Target, the Gfa-like protein of Pseudahrensia aquimaris: MVKTGSCLCGAVKYETRGQLRPVVACHCNQCRKLTGHHMAATASLLKDFAITKDEGLKWYASSDSAKRGFCGNCGAQMFWQHNDAPHISITAGTLDDDRDIGFWGHIFCADKGHYYDIPDDQIQCNEKPADYPALKE

Starting antibody Fv, with heavy (HC) and light (LC) chains each numbered sequentially: VH: EVKLVESGGGLGQPGGSLRLSCATSGFKLKLFHMNWARQPPGKALEWLGFILTKLAGETTEYSASVKGRFTISRDNSQGILYLQMNTLRAEDSATYYCAREHLFTMDYWGQGTSVTVSS VL: DVLMTQTPLSLPVSLGDQASISCRFSQSSGETFDSDDLEWYLQKSGQSPKLLIYKASERASGVPDRFSGSGSGTDFTLKISRVEAEDLGVYYCFQNLYSHNTFGGGTKLEIK

Predicted starting complex, target first:
Amino acid sequence: MVKTGSCLCGAVKYETRGQLRPVVACHCNQCRKLTGHHMAATASLLKDFAITKDEGLKWYASSDSAKRGFCGNCGAQMFWQHNDAPHISITAGTLDDDRDIGFWGHIFCADKGHYYDIPDDQIQCNEKPADYPALKE
Amino acid sequence: EVKLVESGGGLGQPGGSLRLSCATSGFKLKLFHMNWARQPPGKALEWLGFILTKLAGETTEYSASVKGRFTISRDNSQGILYLQMNTLRAEDSATYYCAREHLFTMDYWGQGTSVTVSS
Amino acid sequence: DVLMTQTPLSLPVSLGDQASISCRFSQSSGETFDSDDLEWYLQKSGQSPKLLIYKASERASGVPDRFSGSGSGTDFTLKISRVEAEDLGVYYCFQNLYSHNTFGGGTKLEIK
Repeated sequence: MVKTGSCLCGAVKYETRGQLRPVVACHCNQCRKLTGHHMAATASLLKDFAITKDEGLKWYASSDSAKRGFCGNCGAQMFWQHNDAPHISITAGTLDDDRDIGFWGHIFCADKGHYYDIPDDQIQCNEKPADYPALKE
Repeated sequence: EVKLVESGGGLGQPGGSLRLSCATSGFKLKLFHMNWARQPPGKALEWLGFILTKLAGETTEYSASVKGRFTISRDNSQGILYLQMNTLRAEDSATYYCAREHLFTMDYWGQGTSVTVSS
Repeated sequence: DVLMTQTPLSLPVSLGDQASISCRFSQSSGETFDSDDLEWYLQKSGQSPKLLIYKASERASGVPDRFSGSGSGTDFTLKISRVEAEDLGVYYCFQNLYSHNTFGGGTKLEIK
């Protein structure tokens, strides 16, 4: 299935094909600072992903090994990428149609904000767990 | 308007080399995966390979018929896609096409450039 | 390796006829590659190929609704409900399997 997505203003657009990783909510300190809460993201293999409009696209090197893509016009946080990985994380709210994307659970909950609770029936991990739903090449 | 123009075809020698160019306009080459295909005279189309975007590491894949002999590269700043053809064989005689990939399909094709490898 | 079998090789028709072209994917080693990423291309005499159908059944922009694609897995069909003169040429299926991308052998649609 081909899927499309964009930032709020439309200055950054992308497309994906094939399987997307179930949505994972990351509560780490970087994700909290960048989004104001947590970062809920799906992921695509890079061979199955293309940015189709990049006029607004900016990259922030968030560590020596990772970068984050955002729209410089409207501020939407869109992507996370480890520099050498064959995949890219995509913020789930930027998908035009999210009806067939599942939710897996929460990671880095050791850094979670104190102002909310996660329902007991959802997966909650203090770090990244061994059974993380990684994309297969 | 989207436009692709192949050049660099002509007569090659067995065991020799040729380099084809695909000049692109009407779109930002850097945003698109790109493909090469060929068609020997009177025969079916044959897919040759692709090159992904720089974001995807410019990863290439090739058909078995050309792997190890042909190399796809791109110059995003000039908007040019290349096909380096080494160790030419008579069966490499064909019209060669470049094609843009959009929605993961080859939506625009060039008009082709002819390569003849003398036996 | 991947084998694409396209039938018939030649399909003579009269204008206004329905036409049906088949494409079957198989692998010589017995492994199965299932993909809905089958595409159909039309190449008119002296022209470059043009995309008609992608994802087995989705019409490309500007393609008339008399063209329809169907199938999944290993067996795919392109149908033309009423052939017009502009539909004549060679039809190719294309399997989009990353490292196993393959065109079929072609079907020439021609006037009886």

Every structure and binding outcome here came from computation, and nothing was measured.

## Variant 1: HC 103 and 104

HC L103→H and HC F104→I were made together in CDR-H3. L103 had a backbone hydrogen bond to target E15, and F104 lay against target V2, E15, T16, R17, D48 and F49. If both edits were introduced, binding was predicted to weaken greatly. No reliable bound structure emerged. Isoleucine probably could not cover the ring's broad footprint, though the histidine could also have been responsible.

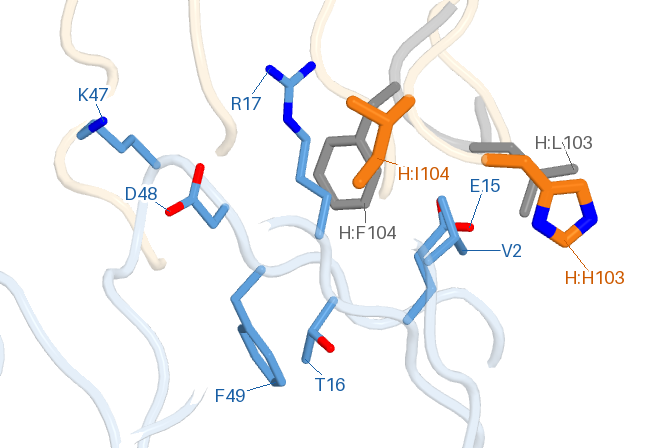
HC F104→I and L103→H near target V2, E15, R17 and F49, with old side chains gray, new ones orange and target residues blue. Throughout, dashed lines are the polar contacts of just the one model drawn; a bond that most other predictions lack is treated as absent in the text.

## Variant 2: HC 56 and 104

HC A56→V changed a CDR-H2 residue touching target L46, while HC F104→L again replaced the CDR-H3 ring. This variant fell far below the incumbent, still the starting design, in predicted binding. Its placement on the target was uncertain. Two aliphatic replacements had now suggested a need for the ring, but neither was tested alone.

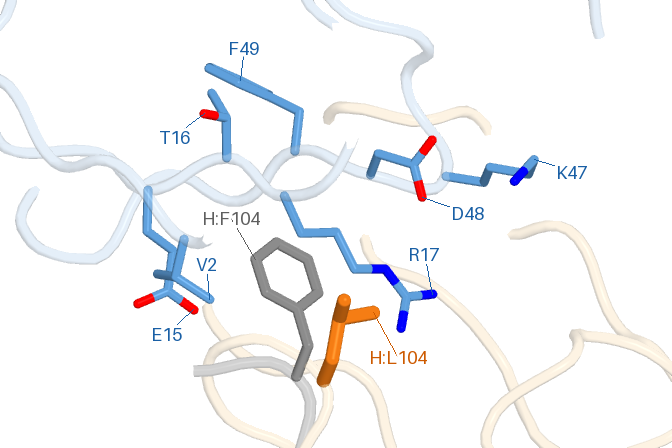
HC F104→L, overlaid on the earlier pose, near target E15, T16, R17 and F49.

## Variant 3: HC 53

HC T53→N altered a CDR-H2 residue with no consistent target contact. Predicted affinity rose, and the variant became the incumbent. N53 grazed target F49 and A50, while LC Y98 gained hydrogen bonds to target K47 and D48. The benefit may have come indirectly, from a small shift in how the antibody sat.

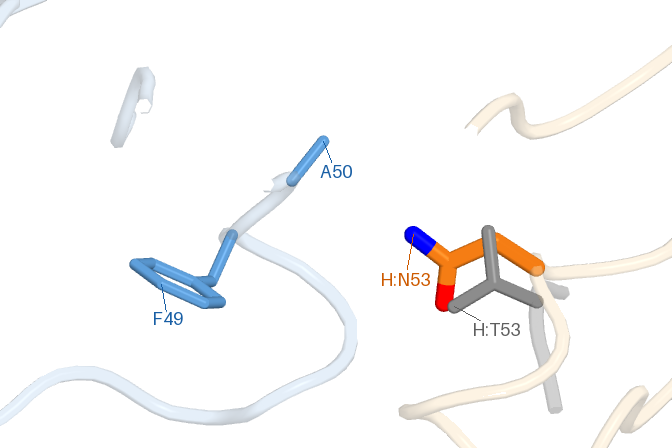
HC T53→N beside target F49 and A50.

## Variant 4: HC 30 and 54, LC 35 and 96

The edits were HC K30→R, HC K54→E, LC S35→P and LC N96→S. K30 formed a salt bridge with target D54, N96 hydrogen-bonded to target R17, and the other two had no regular contact. Bearing these edits, the antibody was predicted to bind more strongly, and all four were kept.

R30 preserved the salt bridge, as suited another positive side chain. S96 only brushed R17, and LC Y98 lost its packing against that residue. These contacts did not explain the gain, and no single edit could be credited.

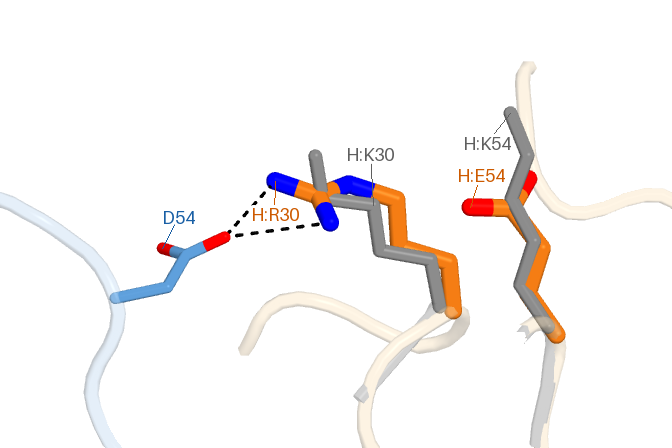
HC K30→R and K54→E, with target D54.

## Variant 5: LC 34 and 55

LC D34→L replaced a residue that lightly touched target M1. LC K55→R replaced one that rested on target V2 and hydrogen-bonded to its backbone. Predicted recognition was poorer than the incumbent's. R55 retained both interactions, while L34 lost the M1 contact. That small loss or the bulkier arginine might have mattered, but the cause was unresolved.

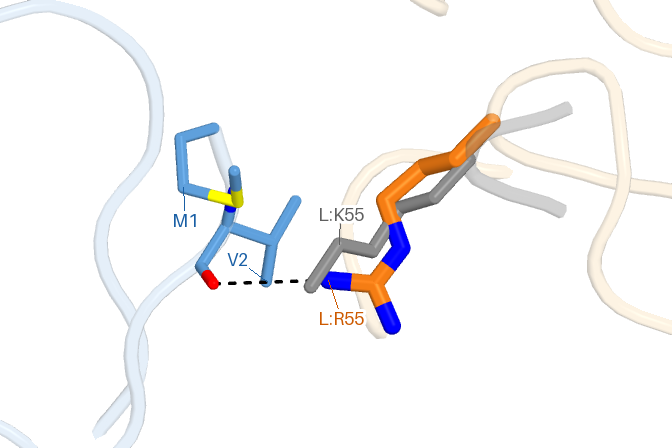
LC K55→R beside target M1 and V2.

## Variant 6: HC 103

HC L103→R changed only the leucine that lay against target E15 and bonded to it through the backbone. Once this edit was made, the predicted interaction was severely undermined.

R103 kept both contacts but formed no salt bridge with E15. Elsewhere, HC L55 gained contact with target W59, and LC K55 lost its hydrogen bond to target V2. A long, charged side chain probably fitted poorly near the nonpolar V2, despite the neighboring glutamate.

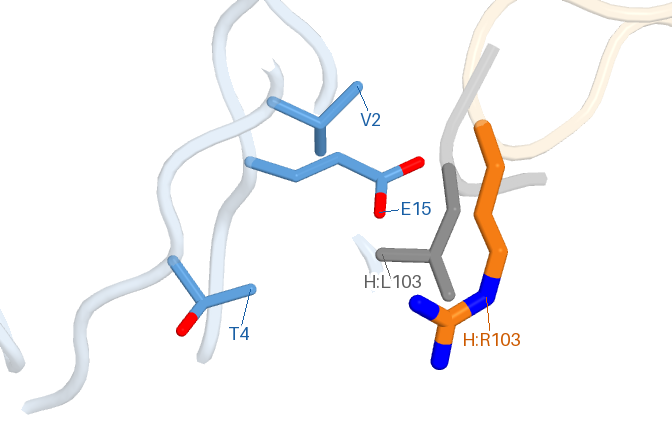
HC L103→R near target V2, T4 and E15.

## Variant 7: HC 55 and 103, LC 34 and 98

This variant combined HC L55→P, HC L103→P, LC D34→N and LC Y98→H. On the target, L55 touched L46 and F49, L103 engaged E15, D34 grazed M1, and Y98 contacted K47 and hydrogen-bonded to D48. With these edits, binding was expected to weaken sharply. The complex could not be modelled with confidence. Proline restricts the backbone and lacks an amide hydrogen, so either HC loop may have been disturbed, but blame could not be assigned among four edits.

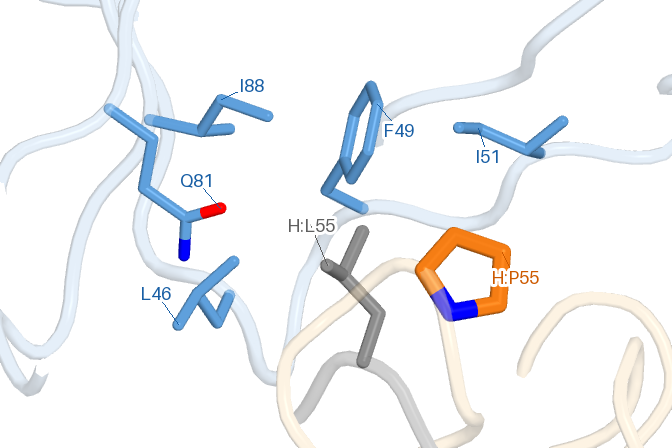
HC L55→P near target L46, F49 and I51.

## Variant 8: HC 105 and LC 101

HC T105→A and LC N101→F changed CDR3 residues that had no lasting target contact. The variant roughly matched the incumbent in predicted binding and was not adopted. Neither new side chain engaged the target, which probably explained the tolerance. LC D36 gained a hydrogen bond to the backbone of target V2, without evident benefit.

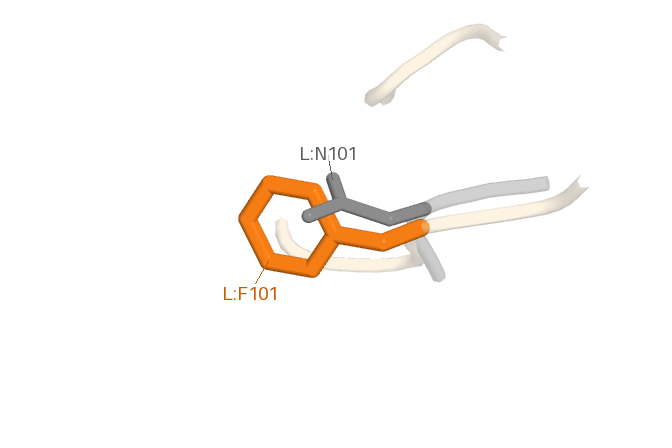
LC N101→F, with no target residue close enough to draw.

## Variant 9: HC 53 and 55

HC N53→V and HC L55→N were paired in CDR-H2, where N53 skimmed target F49 and A50, and L55 nestled against target L46 and F49. Predicted affinity fell steeply. No dependable pose was found. A polar amide would be a poor partner for that hydrophobic patch, although removing the helpful N53 could also have contributed.

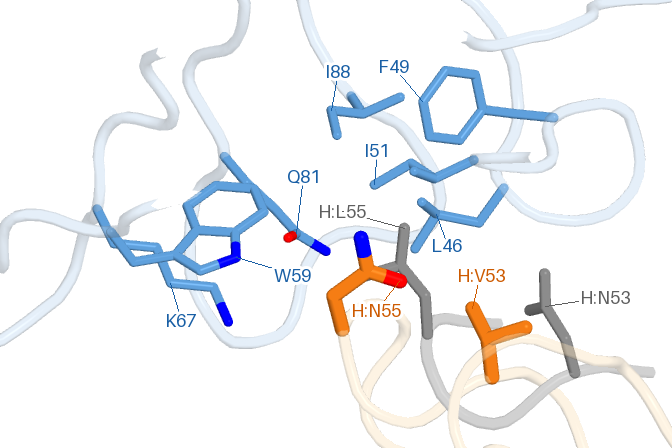
HC L55→N and N53→V near target L46, F49 and I51.

## Variant 10: HC 107 and LC 37

HC D107→A in CDR-H3 and LC D37→L in CDR-L1 removed two aspartates, neither in steady contact with the target. The antibody was predicted to bind more strongly, and both edits entered the incumbent.

L37 lightly touched target R17, A107 stayed clear, and HC L103 gained packing against target V2. Shedding negative charge near the target's E15 and D48 might have helped. LC K55 lost its hydrogen bond to V2 here too, so that loss alone was unlikely to explain variant 6.

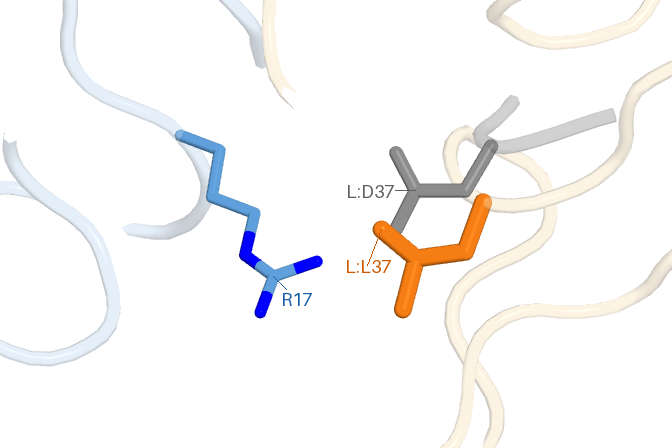
LC D37→L beside target R17.

## Variant 11: HC 58 and LC 33

HC E58→D in CDR-H2 and LC F33→L in CDR-L1 shrank two residues without persistent target contacts. Modelled recognition was poorer than the incumbent's. The replacements did not engage the target either, so contacts offered no explanation.

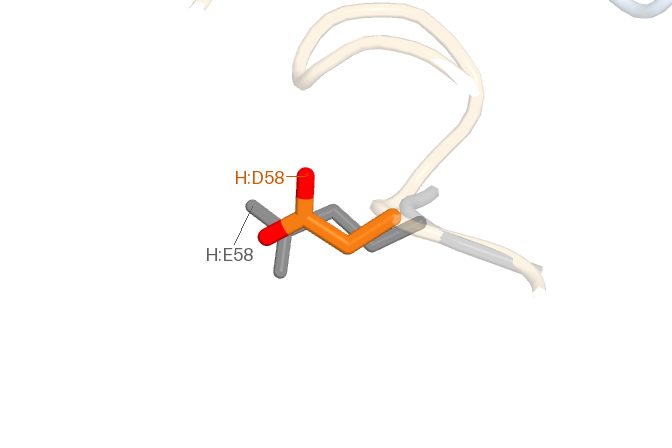
HC E58→D, with no target residue within drawing range.

## Variant 12: LC 29 and 97

LC S29→G in CDR-L1 and LC L97→D in CDR-L3 also changed residues that made no regular contact. The predicted interaction was strengthened, and both edits were carried forward. Neither new residue engaged the target, but LC Y98 regained its packing against target R17. An adjustment of CDR-L3 was a plausible cause, though the edits were never separated.

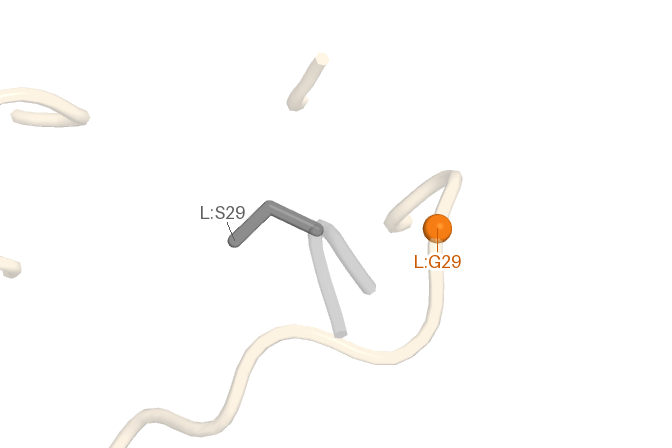
LC S29→G, with the old binder overlaid on the new pose and no target residue near enough to show.

## Variant 13: HC 32

HC F32→L replaced a CDR-H1 ring that leaned on target T52. With this edit alone, binding was predicted to weaken greatly. L32 made no stable target contact. Leucine apparently lacked the reach or flat surface needed to meet this strand, and may also have supported the loop less well.

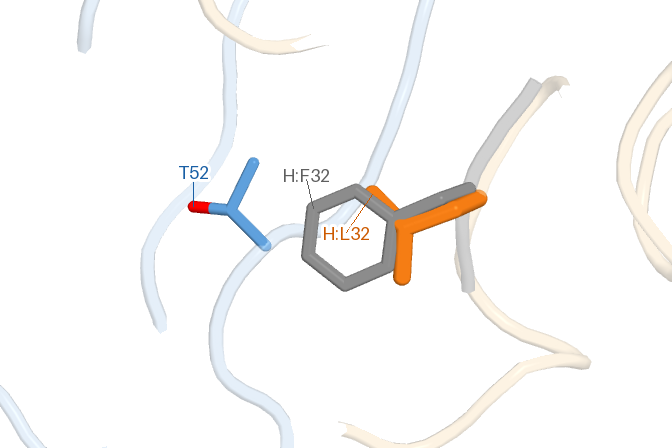
HC F32→L beside target T52.

## Variant 14: LC 98

LC Y98→F removed the hydroxyl from a tyrosine that lay against target R17 and K47 and hydrogen-bonded to target D48. The variant underperformed the incumbent in predicted binding. F98 kept only the K47 contact. The hydroxyl probably both engaged D48 and held the ring against R17.

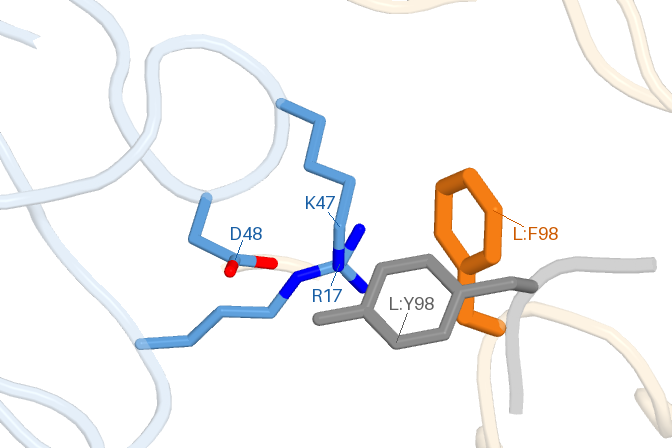
LC Y98→F among target R17, K47 and D48.

## The final design and the target's preferences

Variant 12 was the best overall, with a confidently modelled interface and far better predicted binding than the start. It carried HC K30→R, T53→N, K54→E and D107→A, and LC S29→G, S35→P, D37→L, N96→S and L97→D.

Final sequence: VH: EVKLVESGGGLGQPGGSLRLSCATSGFKLRLFHMNWARQPPGKALEWLGFILNELAGETTEYSASVKGRFTISRDNSQGILYLQMNTLRAEDSATYYCAREHLFTMAYWGQGTSVTVSS VL: DVLMTQTPLSLPVSLGDQASISCRFSQSGGETFDPDLLEWYLQKSGQSPKLLIYKASERASGVPDRFSGSGSGTDFTLKISRVEAEDLGVYYCFQSDYSHNTFGGGTKLEIK

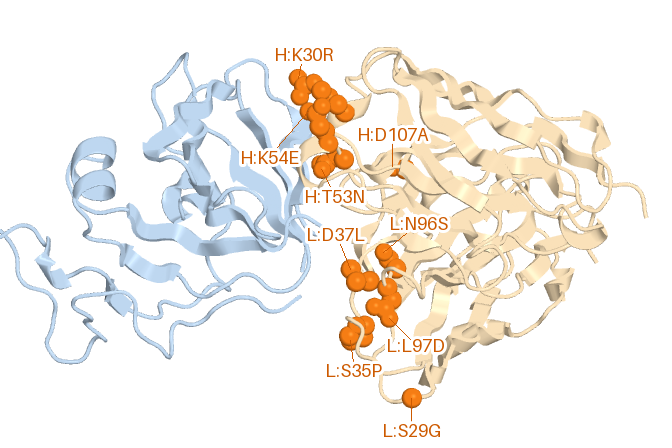
The final complex, with the target pale blue, the binder pale orange and side chains differing from the start as orange spheres.

Single edits gave the clearest guidance. The predictions favored phenylalanine at HC 32 against target T52, asparagine at HC 53, leucine at HC 103 against target V2 and E15, and tyrosine at LC 98 to reach target R17, K47 and D48.

Less directly, they favored an aromatic ring at HC 104, across target E15 to R17, D48 and F49, and a hydrophobic residue at HC 55 against target L46 and F49. Positive HC K28 and R30 paired with the target's acidic D54/E55 loop, HC H33 hydrogen-bonded to the backbone of target F49, and LC S96 ended up hydrogen-bonded to target R17.

The changes to avoid, by these predictions, were shrinking the contacting rings, removing the LC Y98 hydroxyl, putting arginine at HC 103 and, less certainly, placing proline at HC 55 or 103 or a polar residue at HC 55. Predicted gains came mostly from edits around these anchors that left them in place.